The starting design was a 79-residue minibinder of five helices, modelled against the helical N-terminal region of cytochrome b-c1 complex subunit 7 from Neoptera.

Starting design: SSSSFSSLSGEFSPEDKDFAEKLEKNPDEFVKEMKEAGLLDPESREDFVKKIDKKYSDPKLRKFLKEVFYNLLDYVINN

Target: MPIMKALASNVAVRRWAYNLSGFNKFGLHHDDVLQENDDVKEALRRLPAHKVDERSFRIIRAMQLSLQKIELPKEQWTKFEEDDRYLKPYLEEVIKEREEKEYWEKNYY

Predicted starting complex, target first:
């Protein structure tokens, strides 16, 4: 097992990284800050409208806080245990579908 | 990417490779030691650096630990 993967599986390590990330102090969730490669863009397109609206609110609020160089009050910081990985199931399905399509195209021809 | 810490930090001095080798052999013990040293609950990245500098006097060990934790931070945030 790769050393970084083994260390990262430890919950204390993940909580440490979460608390040093900075995004939680602006009220963001992990999935709000994912780099937008093609899979993430497709997952976002599939996201239900109310989740899109909630994400947009969090991002706009975070941008305003960042421009003002302030953080939310500490009681409002996103907590590691309450982080909502709302995009993860959509992203996993997008990746699965892309891999199946690539397999079919290679093996059919 | 790399399956070992030594690959993540590029080329190490012989002393840094010894630290990396110990980490690879017992990652759970490494995490336990860092937790007991209070390094896994800093208030900020600056506080984390101060805690390392306060706890350890060897400059090579300080550099090694900072590199491990910053690479780990990046890995966890992106995965």
């Amino acid at each position: 097992m790769p050393i970084m993967k083994a260390l990262a599986s430890n919950v204390a390590v993940r909580r440490w990284a979460y608390n040093l990330s900075g995004f939680n102090k602006f009220g963001l969730h992990h999935d709000d800050v994912l780099q937008e490669n093609d899979d993430v863009k497709e997952a976002l397109r599939r996201l239900p409208a109310h989740k899109v609206d909630e994400r947009s609110f969090r991002i706009i609020r975070a941008m305003q806080l960042s421009l003002q160089k302030i953080e939310l009050p500490k009681e409002q910081w996103t907590k590691f245990e309450e982080d909502d990985r709302y995009l993860k199931p959509y992203l996993e399905e997008v990746i699965k579908e892309r891999e199946e399509k690539e397999y079919w195209e290679k093996n059919y021809y | 990417s790399s399956s070992s810490f030594s690959s993540l930090s590029g080329e190490f001095s012989p002393e840094d490779k010894d630290f990396a080798e110990k980490l690879e052999k017992n990652p759970d013990e490494f995490v336990k030691e860092m937790k007991e040293a209070g390094l896994l609950d800093p208030e900020s990245r600056e506080d984390f650096v101060k805690k390392i500098d306060k706890k350890y006097s060897d400059p090579k060990l300080r550099k090694f630990l900072k590199e491990v934790f910053y690479n780990l931070l990046d890995y966890v945030i992106n995965n």

Binder helix 5 ran along the target from M4 to S21, while helices 1 to 3 gathered around target I3, M4 and L7. Further along, binder L40, P42, F48, F69, L72 and L73 surrounded target W16. All structures and effects on binding described here are a prediction model's guesses, presumably reasonable but not measured. Each mutant was built on and compared with the template, the best design so far.

The first mutant combined E24D in helix 2 with F69R and L73M in helix 5. E24 had grazed target I3, F69 had rested on W16, and L73 had met W16, A17 and L20. Predicted affinity decreased sharply, and no reliable pose emerged. A charge in the hydrophobic surroundings of the tryptophan was the likeliest culprit.

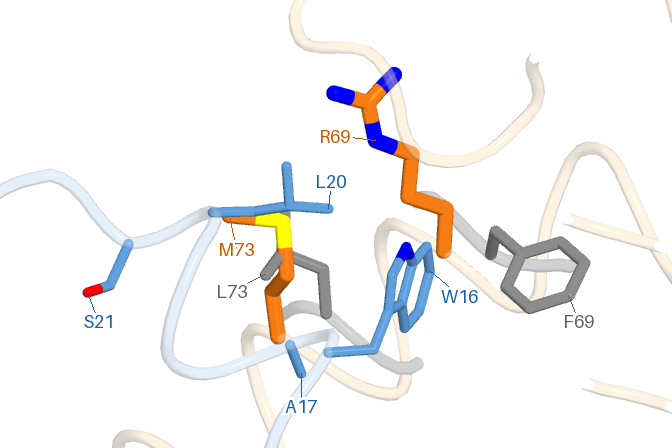
L73M and F69R beside target W16, A17, L20 and S21, with old side chains gray, new ones orange and target residues blue. In every panel, a dashed line is a polar contact in that particular model; the text follows the consensus of the predictions, so the two can differ.

L40Q, in the loop after helix 3, and F48A, in helix 4, replaced two side chains lying against target W16. This was a far poorer predicted binder. Q40 only brushed the ring, A48 made no lasting contact, and neighbouring contacts rearranged, probably because so much nonpolar surface had gone.

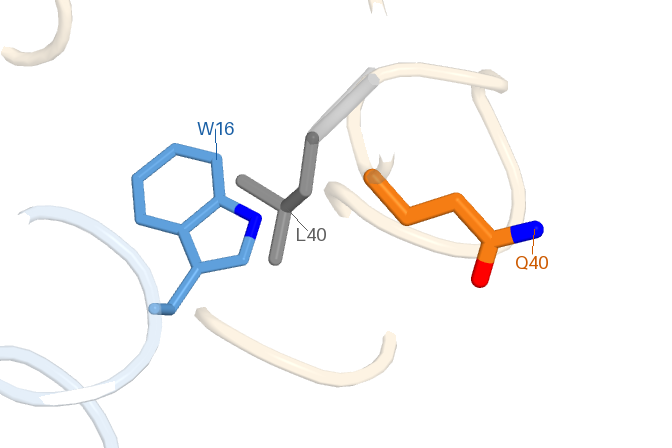
L40Q near target W16, with the old binder laid onto the new pose.

Next came S3M, off the interface in helix 1, and R45M in helix 4, where the arginine had leaned on target L20 and hydrogen-bonded to its backbone. Predicted affinity hardly moved, and the template was kept. M3 stayed clear of the target and M45 only skimmed L20, suggesting that the arginine's contacts were dispensable.

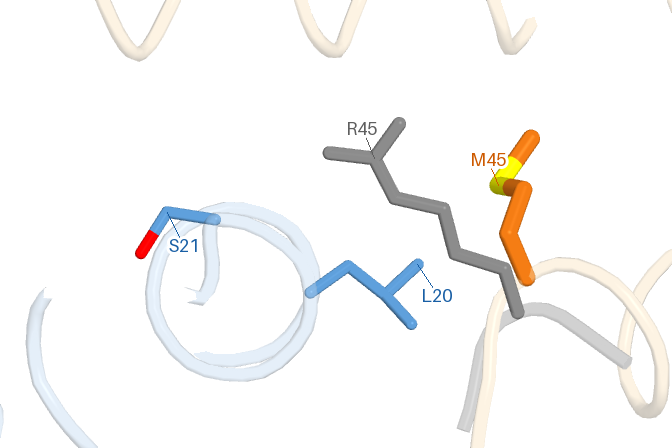
R45M beside target L20 and S21.

R45M was then paired with L40R, altering contacts with target L20 and W16 respectively. The pair was predicted to weaken binding greatly, and the binder could not be placed with confidence. Since R45M had just been tolerated, the charge at position 40, beside the indole, was probably responsible.

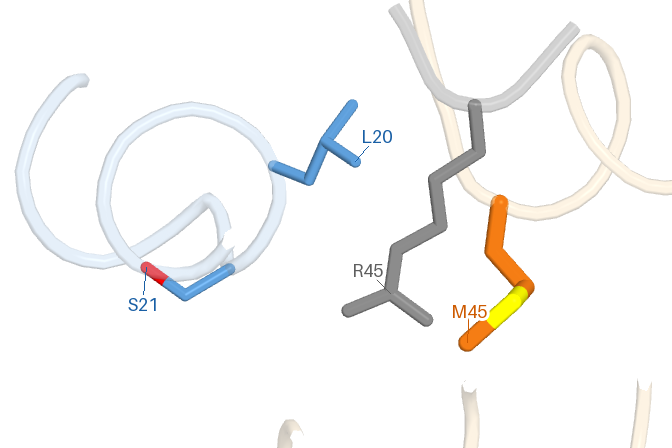
R45M with target L20 and S21.

Another mutant carried L8V, P27Y and D41S. L8 in helix 1 had touched target M4, P27 in helix 3 had nestled against I3, A6 and L7, and loop residue D41 had no regular partner. Predicted affinity fell steeply, leaving no dependable pose. Tyrosine may have been too bulky for the proline's niche, though its effect was not isolated.

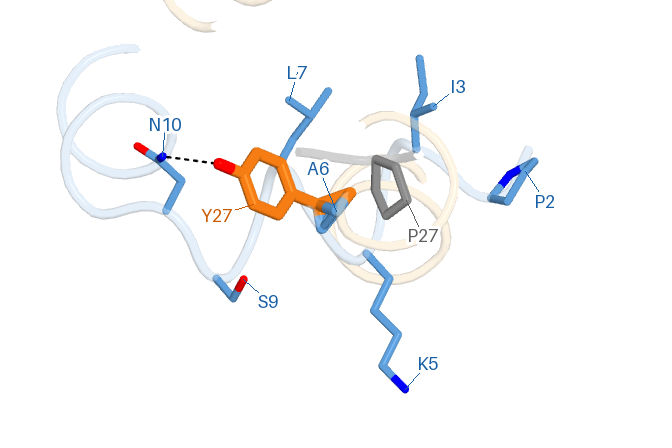
P27Y among target residues including I3, A6, L7 and N10.

P27T and F69I changed that same proline and the phenylalanine against target W16. The result was a much poorer predicted binder. T27 kept only target L7, and I69 still reached W16. Two beta-branched side chains perhaps fitted these surfaces less well than the rings they replaced.

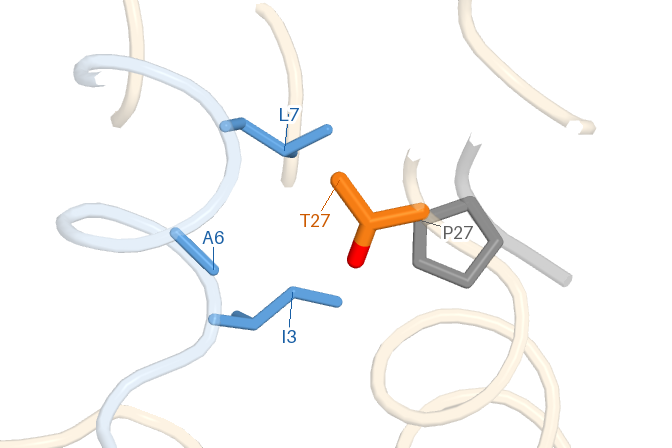
P27T beside target I3, A6 and L7.

F5E in helix 1 came with L39K in the loop and N71A in helix 5. F5 had covered target M4, while L39 and N71 had lightly touched W16 and M4 respectively. Together they were predicted to weaken binding severely, with no trustworthy pose. New charges beside two hydrophobic patches were a plausible cause.

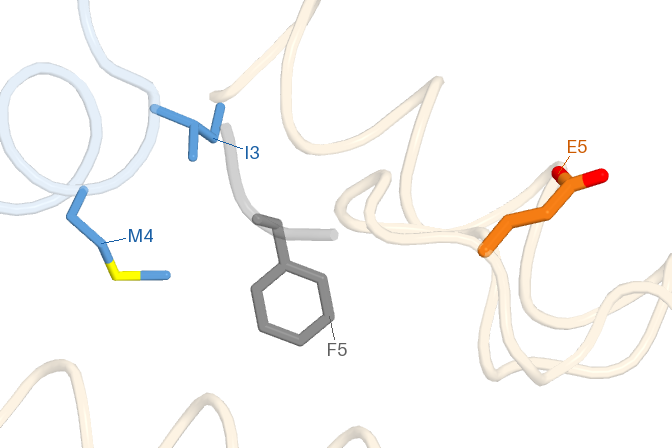
F5E near target I3 and M4, with the mutant laid onto the template's pose.

L23M and F30Q altered helices 2 and 3, where L23 had lain against target I3 and L7 and F30 had just reached L7. Predicted affinity decreased. M23 held only I3, and Q30 had no stable target contact. Thinner hydrophobic cover over L7, or looser packing within the binder, could account for this.

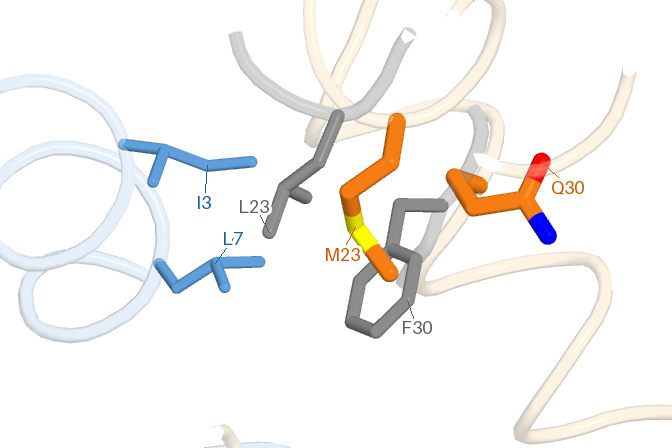
L23M and F30Q beside target I3 and L7.

S3E was tried with F69T, changing a serine outside the interface and a ring against target W16. Binding was predicted to weaken greatly, and the pose became uncertain. Position 3 had tolerated methionine, so suspicion fell on the loss of the phenylalanine, although the glutamate's charge could have contributed.

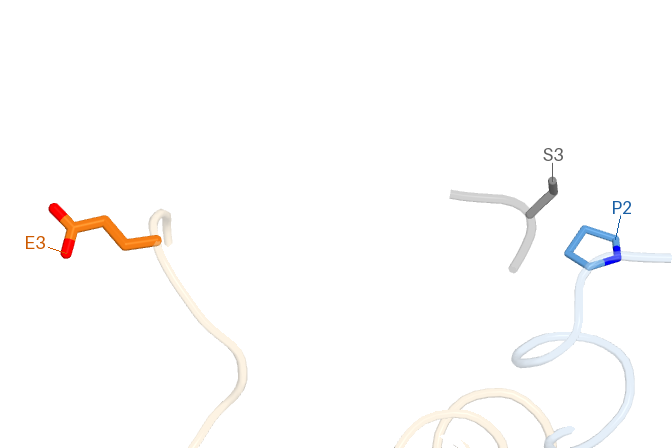
S3E near target P2, with the mutant laid onto the template's pose.

P42T and I77L followed. Loop residue P42 had contacted target W16 and L20, while I77 in helix 5 had touched S21 and hydrogen-bonded through its backbone to H30. Predicted affinity increased, and this mutant became the template. T42 and the backbone of binder L39 now made hydrogen bonds to W16, and binder M34 settled against it. L77 kept the isoleucine's contacts and added target A17, though some packing on I3, L7 and V13 was lost elsewhere. The gain may have come from polar anchoring of the tryptophan, leucine's better fit in a helix, or both.

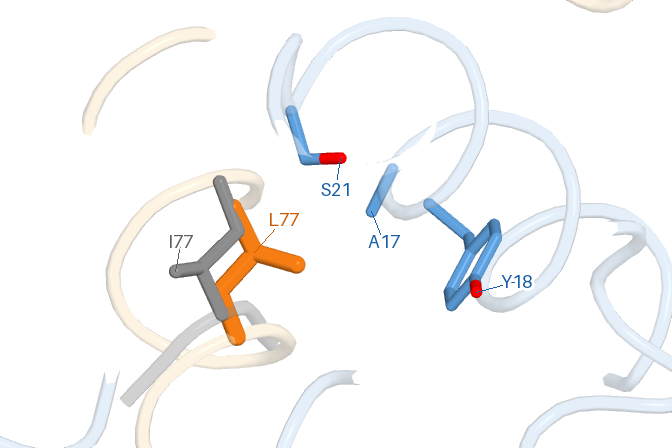
I77L beside target A17, Y18 and S21.

M34I in helix 3 and L39F in the loop changed two of those new partners of target W16. This mutant was a poorer predicted binder. F39 preserved the backbone hydrogen bond, but I34 and binder L73 no longer packed against the ring. Isoleucine may have lacked methionine's reach, or the larger F39 may have disturbed the pocket.

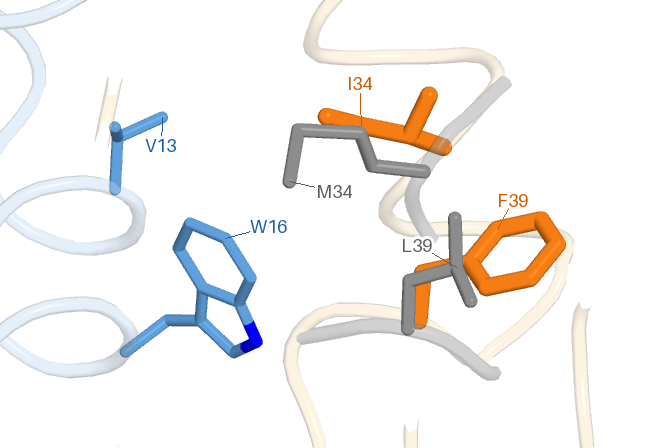
L39F and M34I beside target V13 and W16.

L72V and V76Y both lay in helix 5, where L72 had spanned target M4, L7, V13 and W16, and V76 had met A8, R14 and A17. They were predicted to strengthen binding and were carried forward. V72 retained just M4 and L7, but Y76 stretched across target R14, A17, Y18, F23 and H30, with its backbone hydrogen-bonded to H30. Reaching this aromatic patch probably outweighed the contacts given up.

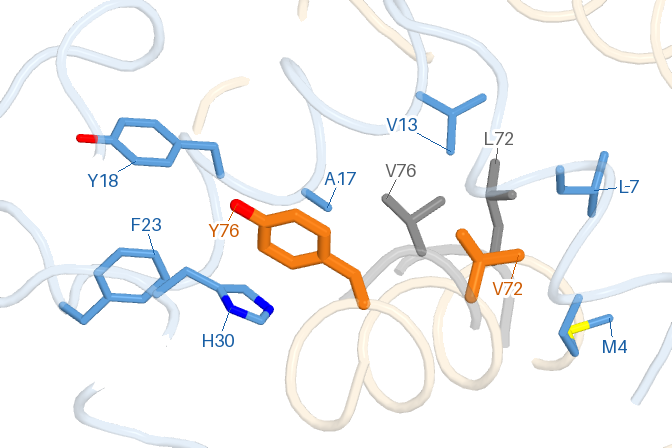
V76Y and L72V with target M4, L7, V13, A17, Y18, F23 and H30.

L40P, T42S and N71K were made on this new template. L40 had packed against target A12 and W16, T42 had hydrogen-bonded to W16, and N71 had rested on M4. A large decrease in predicted affinity followed. K71 still met M4, but P40 only grazed W16 and N19, and S42 lost the hydrogen bond and merely brushed L20. The loop had apparently lost its grip on the tryptophan.

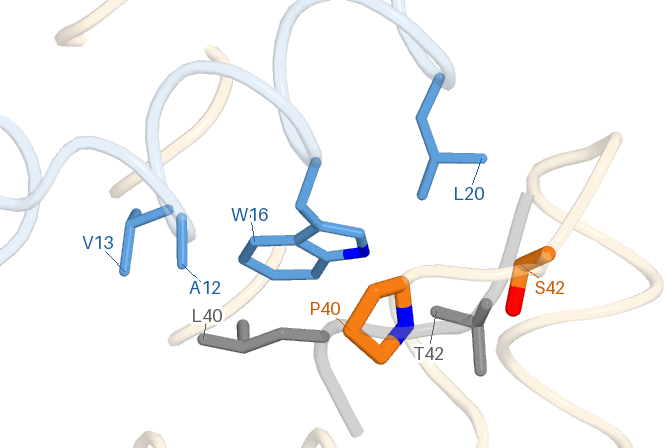
L40P and T42S near target A12, V13, W16 and L20.

F5Q replaced the helix 1 ring lying on target M4, and I52V shortened a helix 4 residue outside the interface. Predicted binding was essentially unchanged, so the template stood. Neither new side chain held a target contact. Helix 5 presumably covered M4 well enough without the phenylalanine.

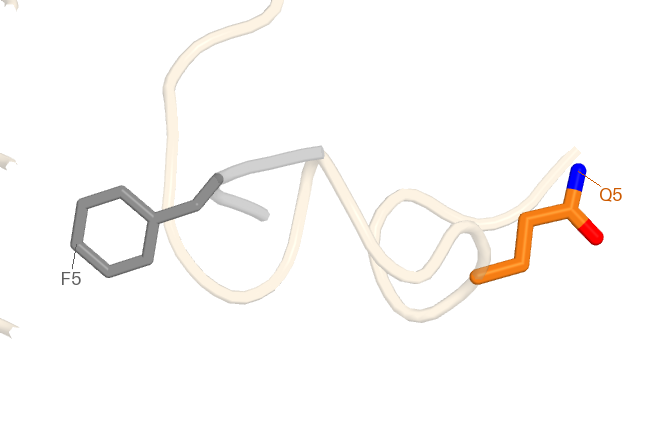
F5Q, with the old binder laid onto the new pose and no target residue near enough to draw.

The next mutant joined L23M, E24D and R45L. L23 had contacted target I3 and L7, E24 had met I3, and R45 by now only skimmed L20. It was about as good a predicted binder as the template, which was retained. M23 kept both contacts, D24 let go of I3, and L45 remained marginal, while binder D28 gained a hydrogen bond to target N10. Methionine seemed an adequate substitute here, pointing to F30Q as the more likely problem in their earlier pairing.

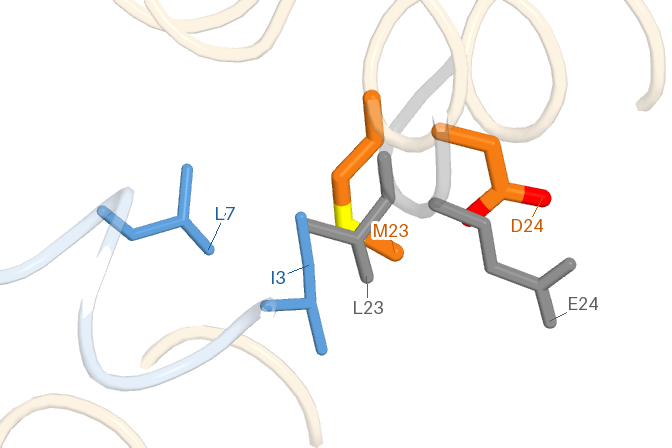
L23M and E24D beside target I3 and L7.

E15D, R45H and N71A changed a helix 2 residue with no target partner, the arginine skimming target L20, and the asparagine on M4. Predicted affinity increased, and all three entered the template. D15 stayed off the interface and A71 kept M4, while H45 packed against L20 and hydrogen-bonded to its backbone. A compact polar ring may have suited that site, and alanine may have steadied helix 5, but their contributions could not be separated.

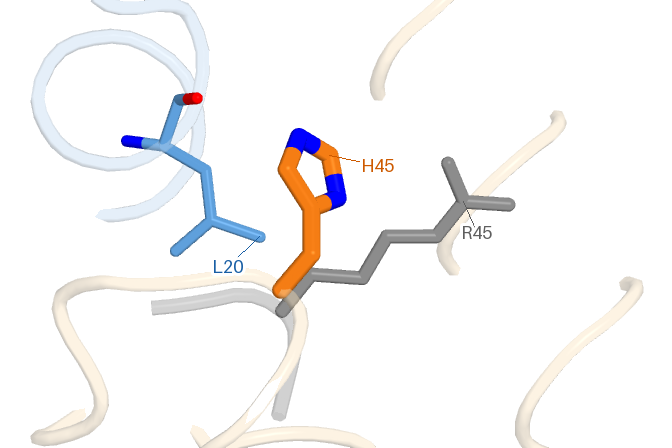
R45H beside target L20.

S44Y and L73V replaced a loop serine that had just reached target L20 and a helix 5 leucine against W16 and A17. They were predicted to weaken binding greatly. Yet V73 kept both partners, and Y44 found target K25, E71 and W77, hydrogen-bonding to E71. Binder E43 even gained a salt bridge to target K74. The contacts did not explain the loss.

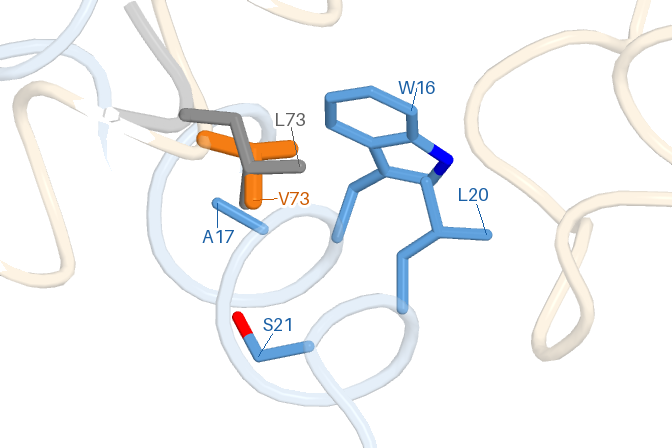
L73V with target W16, A17, L20 and S21.

F30W in helix 3 was combined with L40V and E43R in the loop. F30 had lightly touched target L7, L40 had lain against A12 and W16, and E43 had grazed N19 and L20. The mutant was a poorer predicted binder and was not kept. W30 and R43 made firmer contact with L7 and N19 respectively, but V40 scarcely reached its partners. Shortening that side chain probably cost more than the others gained.

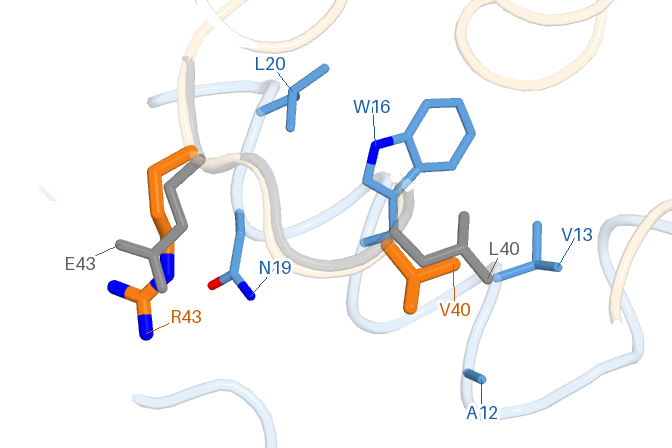
L40V and E43R near target A12, V13, W16, N19 and L20.

The best design overall carried E15D, P42T, R45H, N71A, L72V, V76Y and I77L. It was a far better predicted binder than the start, with a confidently modelled interface.

Final design: SSSSFSSLSGEFSPDDKDFAEKLEKNPDEFVKEMKEAGLLDTESHEDFVKKIDKKYSDPKLRKFLKEVFYAVLDYYLNN

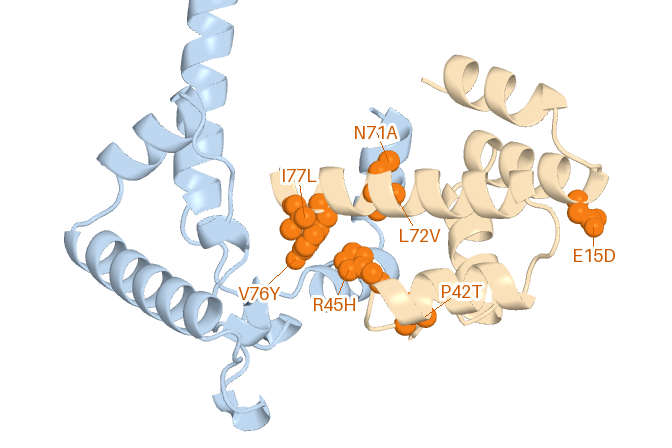
The final complex, with the target pale blue, the binder pale orange and side chains that differ from the start as orange spheres.

Above all, the predictions favored a hydrophobic enclosure for target W16, built from binder L40, F48, F69 and L73, with a hydrogen bond from T42. Around target I3, M4 and L7 they favored nonpolar packing from binder L23, P27, A71, V72 and Y75. Further along the site, the preferred design had a large aromatic at position 76 against target Y18, F23 and H30, a leucine at 77, and a histidine at 45 against target L20. Each of these three arrived with other replacements, so the evidence supported them as combinations.

The predictions argued against putting charged, polar or shorter side chains in place of the hydrophobic ones around W16. Every mutant that changed binder L40, F48, F69 or L73 lost predicted affinity, as did those changing P27, F30 or M34, although always in company with other replacements. Binder positions 3, 5, 23, 45 and 52 each tolerated some change. Extra contacts at the rim did not rescue mutants that altered the tryptophan's hydrophobic lining.